# A nanobody against a HEAT repeat protein, round by round

The starting design is a 114-residue nanobody that rests its three CDR loops and a stretch of framework against the helices of a HEAT repeat domain-containing protein from Sphingomonas. The structures here are computed, and every shift in binding is a prediction rather than a measurement.

Target sequence: MMMARQKSIGASDLMAELQSDPEWVEQERQRREKHKASVDRLQQEMAPEKGPLMADLAEAGFHIESVWDFVNTSDSYPEAIPVLLKHLPLMTHPVLRQGIGRALAVAEAQGLAGPALLAELRREHDAETRWVFANTLTIVADRKDAEQLRAMLDDPRYEDVRERLHQALKNVS

Starting nanobody: QVQLVETGGGLVQPGGSLRLSCTASGFTFLFYKMTWYRQAPGKQRELVAVIKAMNGATNYTDSVRGRFTISRDNTKNMVYLQMNSLKPEDTAVYYCNVDNYDSWGQGTQVTVSS

Computed backbone of the complex, before any changes:
Amino acid sequence: MMMARQKSIGASDLMAELQSDPEWVEQERQRREKHKASVDRLQQEMAPEKGPLMADLAEAGFHIESVWDFVNTSDSYPEAIPVLLKHLPLMTHPVLRQGIGRALAVAEAQGLAGPALLAELRREHDAETRWVFANTLTIVADRKDAEQLRAMLDDPRYEDVRERLHQALKNVS
Amino acid sequence: QVQLVETGGGLVQPGGSLRLSCTASGFTFLFYKMTWYRQAPGKQRELVAVIKAMNGATNYTDSVRGRFTISRDNTKNMVYLQMNSLKPEDTAVYYCNVDNYDSWGQGTQVTVSS
Repeated sequence: MMMARQKSIGASDLMAELQSDPEWVEQERQRREKHKASVDRLQQEMAPEKGPLMADLAEAGFHIESVWDFVNTSDSYPEAIPVLLKHLPLMTHPVLRQGIGRALAVAEAQGLAGPALLAELRREHDAETRWVFANTLTIVADRKDAEQLRAMLDDPRYEDVRERLHQALKNVS
Repeated sequence: QVQLVETGGGLVQPGGSLRLSCTASGFTFLFYKMTWYRQAPGKQRELVAVIKAMNGATNYTDSVRGRFTISRDNTKNMVYLQMNSLKPEDTAVYYCNVDNYDSWGQGTQVTVSS
């Protein structure tokens, strides 16, 4: 039987290790627990719509846990773009709509995703989701989207995203 | 639209601690990757710490690993950088950033000096 290791921990060494406020450390632990619980709850809420999306992504070669794996990666995923475009109009849960919208915000979706994002922006009512779609357009719109972008800029219904749409139009001009 | 305000910097002696805060508005923090960067005079801005969207996984540059902790409070739209065992080479202006947008606040100065 190995003896327990002998470890000398003086008061000054312990104080150095505890430089951080102990209350702060406990608050961080509680925040991490709350964060995990929130994510778990969202994943349960999304499960009915998430399943078909994940199945199609797996068929395209992507074995991921959620669309946020695309948001977090620096890797290219051009073969996922058609799958994301297929599912975007089918999603009703705002977290899935925002996740797909943000996953499409990549160079390999330029010239492909503009029409779908414009269509979804026209019917989207959630302010944060509208911003995500408009912001993604700044990256993926191309010249064929310019006329529709110009029309939206003149329409008061898009005032909340006007700055992002201005930038998208500027980027394709 | 994204507004970033960094606070909590100051002057500390080597071995000391500081906690930086970043407030951002206009979005739900849970969905966004948050990053701390720093820039020392005459140097390029460098990544310090990342907390990823949704899953909350963290990563750190090697020179701060084990000394700095990034964390977030999604109910307050705040991200933090707890900095322990500070060294003179940690002296810099610290910036927070959302999803690598090209939008920066004024940052907060951290000075570690004997």

Residues are numbered sequentially along each chain, not by an antibody scheme. CDR1 reaches across the target's His35, Trp68, Arg102 and Glu128. CDR2 meets the target's His35, Trp68 and Asn72, CDR3 meets its Arg102 and Trp131, and the framework lies along its Trp24, Glu28 and Arg31. Each round builds on the best design so far.

## The loops around the target's Arg102 and Trp68

What does Y32F+K52R do? The binder's Tyr32 lies against the target's Arg102, and its Lys52 against the target's Asn72. The variant is a much poorer predicted binder, with no reliable placement on the target. Removing a hydroxyl and enlarging a charged group both sound mild, and either or both could be responsible.

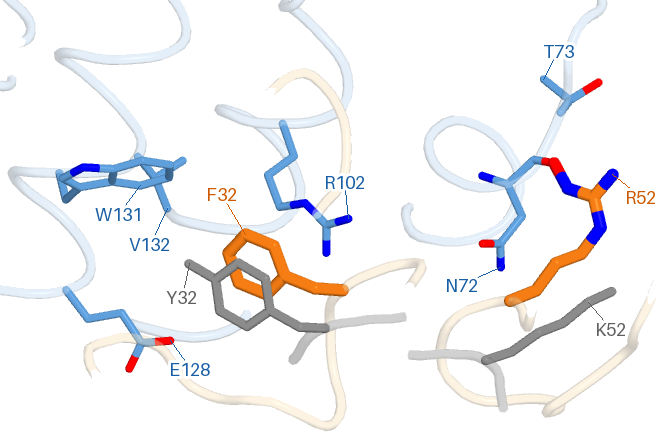
Y32F+K52R near the target's Asn72, Arg102 and Glu128, with old side chains gray, new ones orange and target residues blue. Dashes in these pictures mark polar contacts in a single prediction; some don't hold up in repeat predictions, and the text doesn't count them.

How about Y32W, which puts a larger ring where the binder's tyrosine meets the target's Arg102? The modelled interface deteriorates. Tryptophan still touches Arg102, but the nanobody shifts, losing contacts with the target's Trp24, Glu28 and His35 and bringing its own Lys76 near the like-charged target Arg31. The ring seems to fit only at the expense of contacts elsewhere.

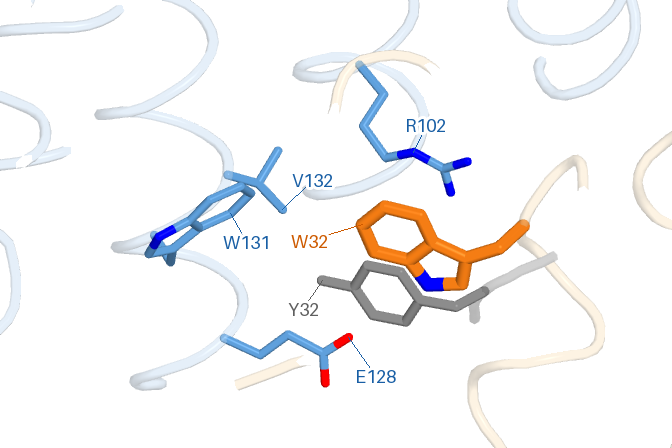
Y32W beside the target's Arg102, Glu128 and Val132.

Can Y101F stand in for the binder's Tyr101, which rests on the target's Trp131? Here the modelled interface deteriorates sharply, and no convincing pose remains. Only a hydroxyl has gone, and it has no evident hydrogen bond to the target, so the contacts do not explain the result.

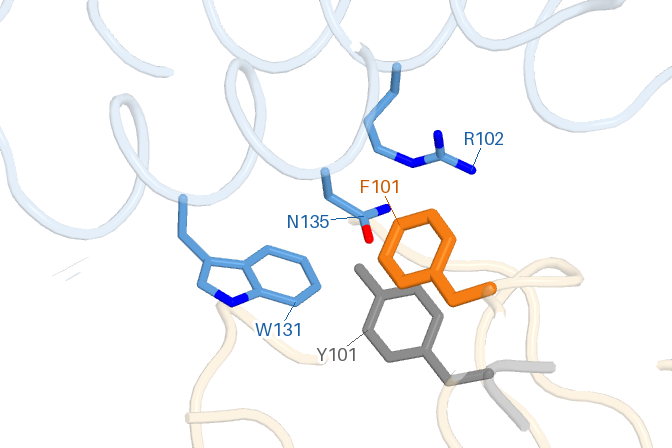
Y101F with the target's Arg102, Trp131 and Asn135.

What happens with M54V? The binder's Met54 leans on the target's Trp68 while its backbone hydrogen-bonds to the target's His35. Valine makes a far poorer predicted binder that cannot be placed with confidence. A short, branched side chain probably lacks methionine's reach and flexibility.

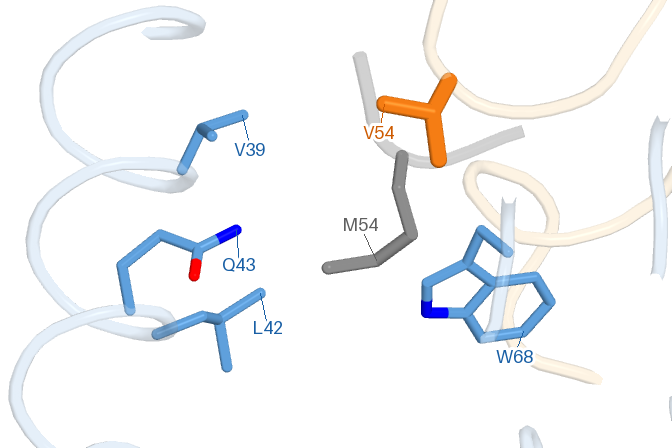
M54V among the target's Val39, Leu42 and Trp68.

Where does L30D+Y101D lead? The binder's Leu30 covers the target's His35 and Val39, and Tyr101 sits on the target's Trp131. The modelled interface deteriorates badly. In a different pose, the binder's Asp30 hydrogen-bonds to His35, while Asp101 only grazes the target's Trp131 and Asn135. Small, charged groups are likely poor substitutes on these largely nonpolar surfaces.

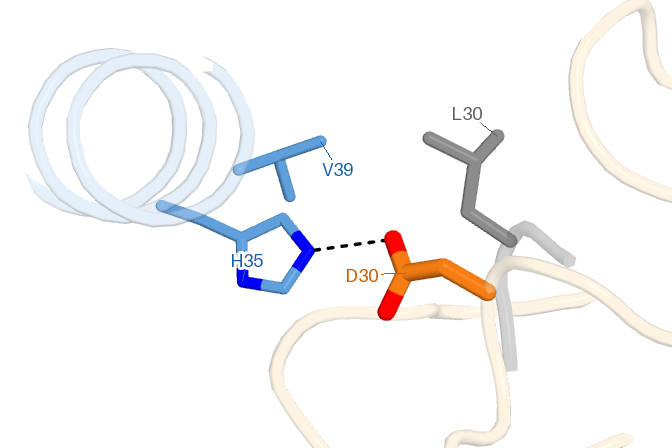
L30D by the target's His35 and Val39, with the old binder laid onto the new pose.

And Y32S+Y101E, replacing the binder's rings on the target's Arg102 and Trp131? This is a much poorer predicted binder. Ser32 hydrogen-bonds to Arg102, but Glu101 merely brushes the target's Asn135, and the nanobody slips, giving up contacts with the target's His35 and Ser20. The new bond apparently cannot repay the lost packing.

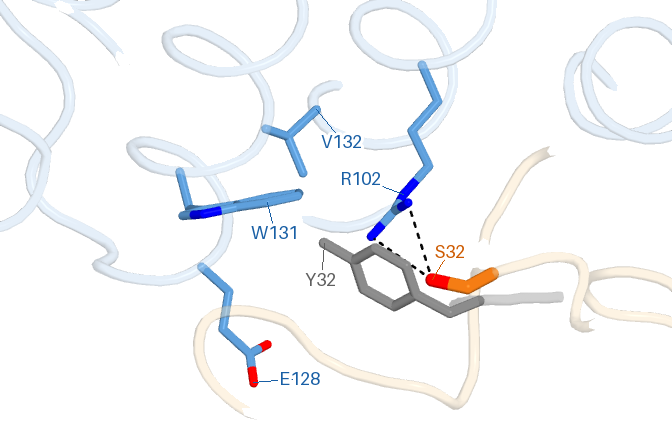
Y32S with the target's Arg102, Glu128 and Val132.

What comes of D99E+Y101R? The binder's Asp99 forms a salt bridge with the target's Arg102, and Tyr101 touches the target's Trp131. The modelled interface is essentially unchanged in quality, so neither change is kept. Glu99 preserves the bridge, and Arg101 lies on Trp131 despite the positive Arg102 nearby, though the binder's Leu30 leaves the target's His35. Arginine's flat tip may partly mimic a ring.

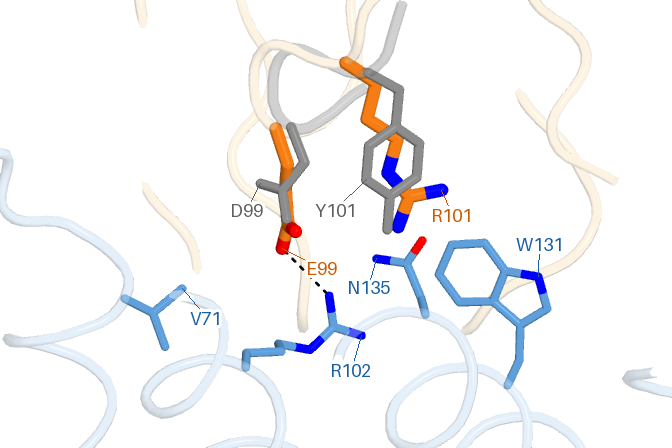
D99E+Y101R beside the target's Arg102 and Trp131.

Does M54H suit the spot where the binder's methionine meets the target's Trp68 and His35? The result is a far poorer predicted binder, without a dependable pose. Since valine also fares badly, the site may prefer a long, pliable, nonpolar chain to either a branch or a polar ring.

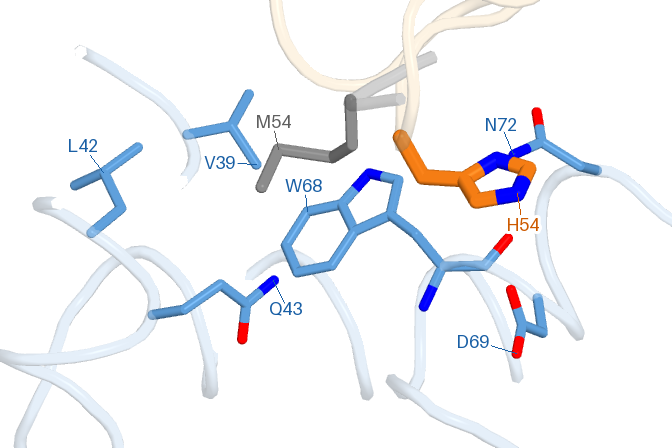
M54H near the target's Leu42, Trp68 and Asn72, with the variant laid onto the earlier design's pose.

What about F31V+Y32F? The binder's Phe31 nestles against the target's Trp68, Val95 and Gln98, with a backbone hydrogen bond to the target's Arg102, which Tyr32 also touches. The modelled interface deteriorates severely, leaving no trustworthy pose. Valine may underfill the site, but Y32F has now appeared in two such pairs, so the cause stays open.

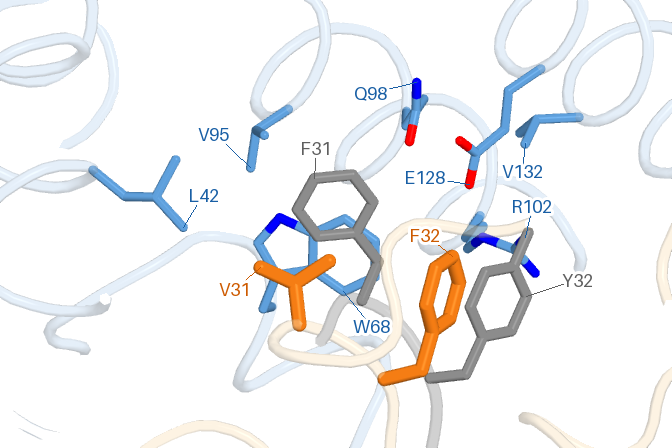
F31V+Y32F among the target's Trp68, Val95, Gln98 and Arg102.

How does T28K+Y101R fare? The binder's Thr28 hydrogen-bonds to the target's Glu128 through both backbone and side chain, and Tyr101 rests on the target's Trp131. It is a much poorer predicted binder. The nanobody docks differently, with Lys28 contacting the target's Phe70, Val71, Thr73 and Tyr77, and Arg101 bonding to the target's Asn72. Arg101 was tolerated alongside D99E, which casts suspicion on the lysine without isolating it.

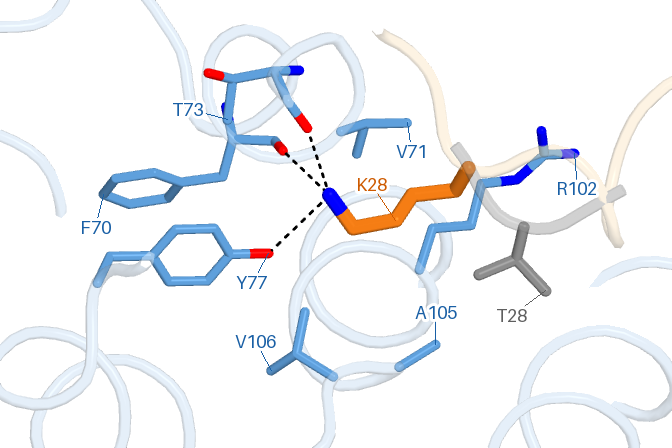
T28K near the target's Phe70, Val71, Thr73 and Tyr77, with the old binder laid onto the new pose.

What does F31L do alone, where the binder's ring meets the target's Trp68, Val95 and Gln98 and its backbone bonds to the target's Arg102? The modelled interface improves, and this becomes the best design so far. Leu31 gives up Gln98, keeps the other contacts and adds a backbone hydrogen bond to Trp68, while the binder's Met54 now reaches the target's Leu42. A smaller hydrophobic side chain may let the loops settle closer.

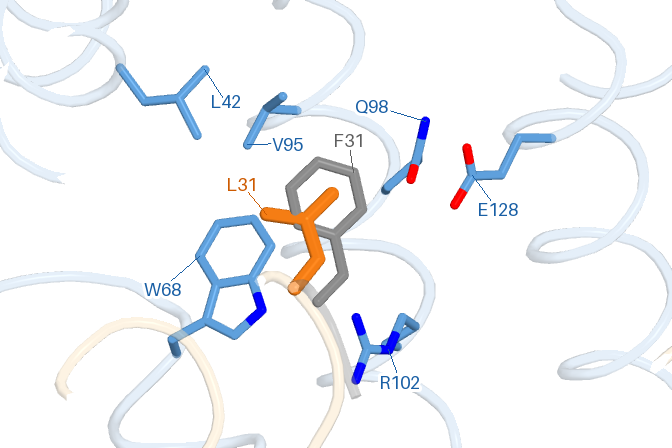
F31L among the target's Leu42, Trp68, Val95 and Arg102.

What follows from L31F+K52R? The binder's Leu31 touches the target's Trp68 and Val95 and bonds through its backbone to Trp68 and Arg102, while Lys52 sits on the target's Asn72. The pair gives a far poorer predicted binder. Arg52 still meets Asn72 and Phe31 regains its old contacts, but the extra bond to Trp68 vanishes, as does Met54's contact with the target's Leu42. Undoing F31L probably explains part of the drop, and arginine may add to it.

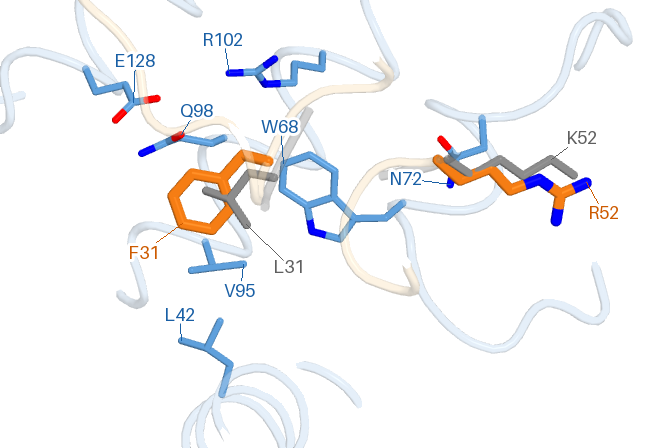
L31F+K52R with the target's Trp68, Asn72, Val95 and Gln98.

## CDR1, from the target's Glu128 to its Val39

How does T28A+Y32K play out, given that the binder's Thr28 bonds to the target's Glu128 and Tyr32 lies on the target's Arg102? The modelled interface deteriorates. Lys32 forms a salt bridge with Glu128, but Ala28 hardly reaches it, and the binder's Met54 loses the target's Leu42. New contacts with the target's Val71, Glu128 and Trp131 apparently fall short of replacing the threonine's bonds and the ring's packing.

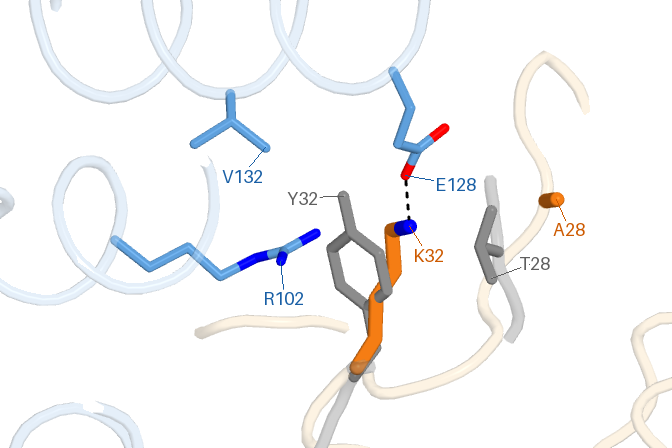
T28A+Y32K beside the target's Arg102, Glu128 and Val132.

What is the effect of F29V+L30I? The binder's Phe29 has no lasting contact with the target, and Leu30 now touches only the target's Val39. This is a better predicted binder, and both changes join Leu31 in the best design so far.

Ile30 covers the target's His35 as well as Val39, while Val29 stays out of contact. The binder's Val2, Phe27 and Tyr32 pick up the target's Trp131, Glu128 and Val132 respectively, although Leu31 stops packing against the target's Trp68. Such scattered gains suggest a subtly reshaped loop, for which neither change can take sole credit.

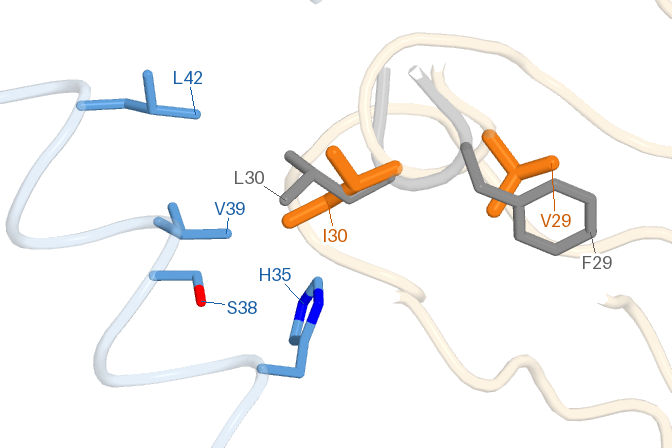
F29V+L30I near the target's His35, Ser38, Val39 and Leu42.

## CDR2 at the target's Asn72

Where does K52I+N55I take the design? The binder's Lys52 rests on the target's Asn72, and Asn55 skims the target's His35 and Asn72. The modelled interface deteriorates greatly, and no reliable pose emerges. Branched, greasy side chains may suit this polar patch badly, or they may distort the loop.

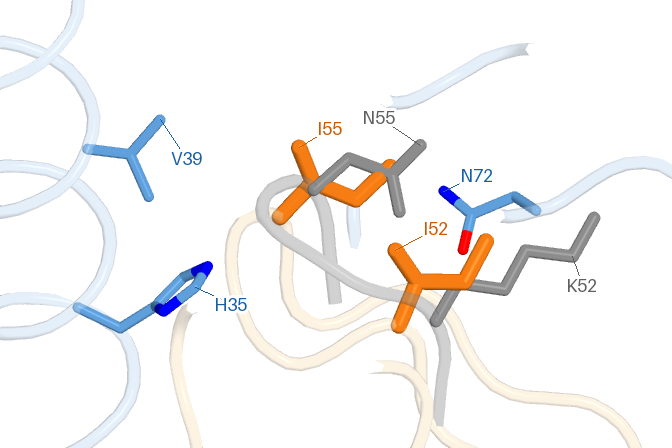
K52I+N55I by the target's His35, Val39 and Asn72, with the variant laid onto the earlier design's pose.

## CDR3 at the target's Arg164, and CDR1 beside it

What happens with L31F+D102G? The binder's Leu31 touches the target's Val95 and bonds through its backbone to the target's Trp68 and Arg102. The binder's Asp102 forms a salt bridge with the target's Arg164. The variant is a far poorer predicted binder, with no settled placement. Glycine cannot make that bridge and phenylalanine restores a less favored ring, so both may contribute.

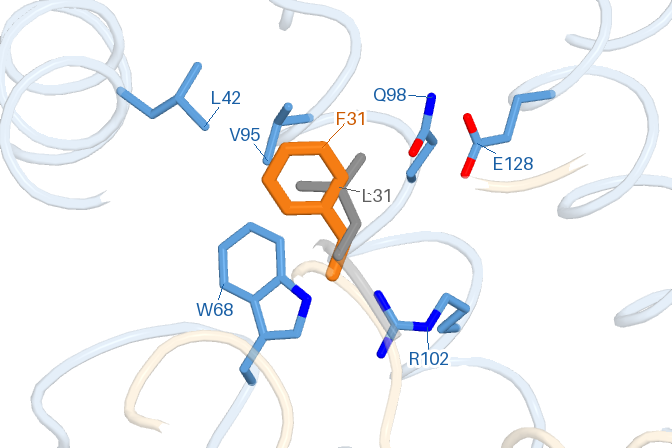
L31F among the target's Trp68, Val95, Gln98 and Arg102.

What about D102E, which lengthens the binder's acid facing the target's Arg164? The modelled interface deteriorates steeply, again without a credible pose. The charge is the same, so the extra carbon probably disturbs the geometry of the bridge or the loop.

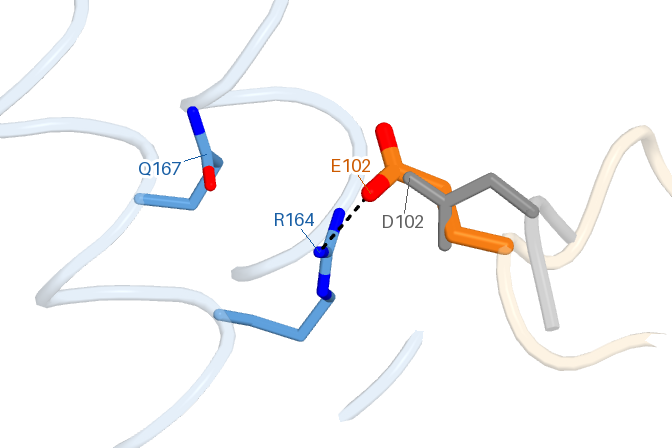
D102E with the target's Arg164 and Gln167.

How does I30L+Y32K turn out? The binder's Ile30 covers the target's His35 and Val39, while Tyr32 touches the target's Arg102 and Val132 and hydrogen-bonds to its Glu128. The pair makes a much poorer predicted binder. Lys32 again forms a salt bridge with Glu128, but in a different pose that moves Leu30 to the target's Gln98. That bridge seems a weak replacement for tyrosine's packing, though the two changes are not separated.

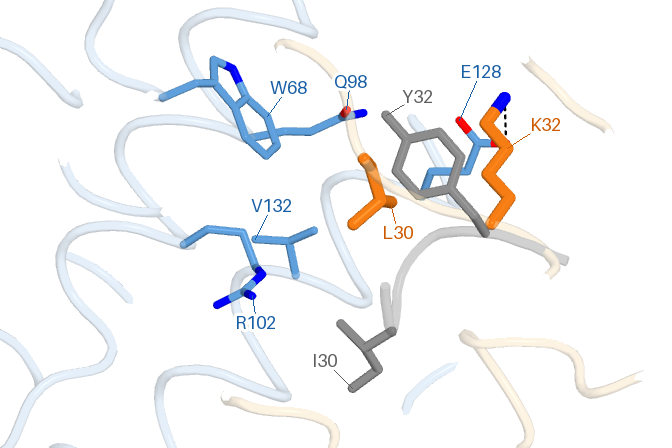
I30L+Y32K near the target's Gln98, Arg102 and Glu128, with the old binder laid onto the new pose.

## What this target wants

The best design overall carries F29V+L30I+F31L. It is a far better predicted binder than the starting design, and its interface is modelled with confidence.

Its sequence: QVQLVETGGGLVQPGGSLRLSCTASGFTVILYKMTWYRQAPGKQRELVAVIKAMNGATNYTDSVRGRFTISRDNTKNMVYLQMNSLKPEDTAVYYCNVDNYDSWGQGTQVTVSS

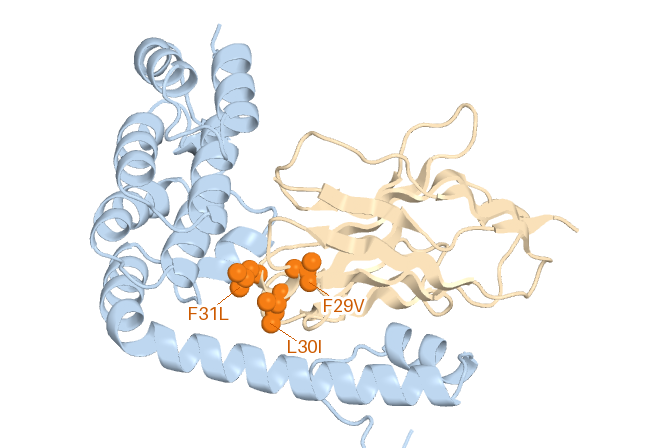
The final complex, with the target pale blue, the binder pale orange and side chains that differ from the start shown as orange spheres.

In CDR1, the predictions favor medium-sized hydrophobic side chains: Ile30, paired with Val29, over the target's His35 and Val39, and Leu31 against the target's Val95. They also favor Thr28 bonding to the target's Glu128, and Tyr32, whose ring meets the target's Arg102 and Val132 while it too bonds to Glu128.

In CDR2, they favor the flexible Met54 against the target's Leu42 and Trp68, with Lys52 at the target's Asn72. In CDR3, they favor Tyr101 on the target's Trp131, where arginine is tolerated in one pairing, and the short acid Asp102 at the target's Arg164. The framework adds contacts along the target's N-terminal region, including Asp13, Trp24 and Arg31, but those binder positions go untested.

The predictions argue against tryptophan at binder position 32, valine or histidine at 54, and trading packed side chains for acids at 30 and 101. Even conservative changes such as Y101F and D102E cost the modelled pose, and a new hydrogen bond or salt bridge does not appear to make up for packing lost around it.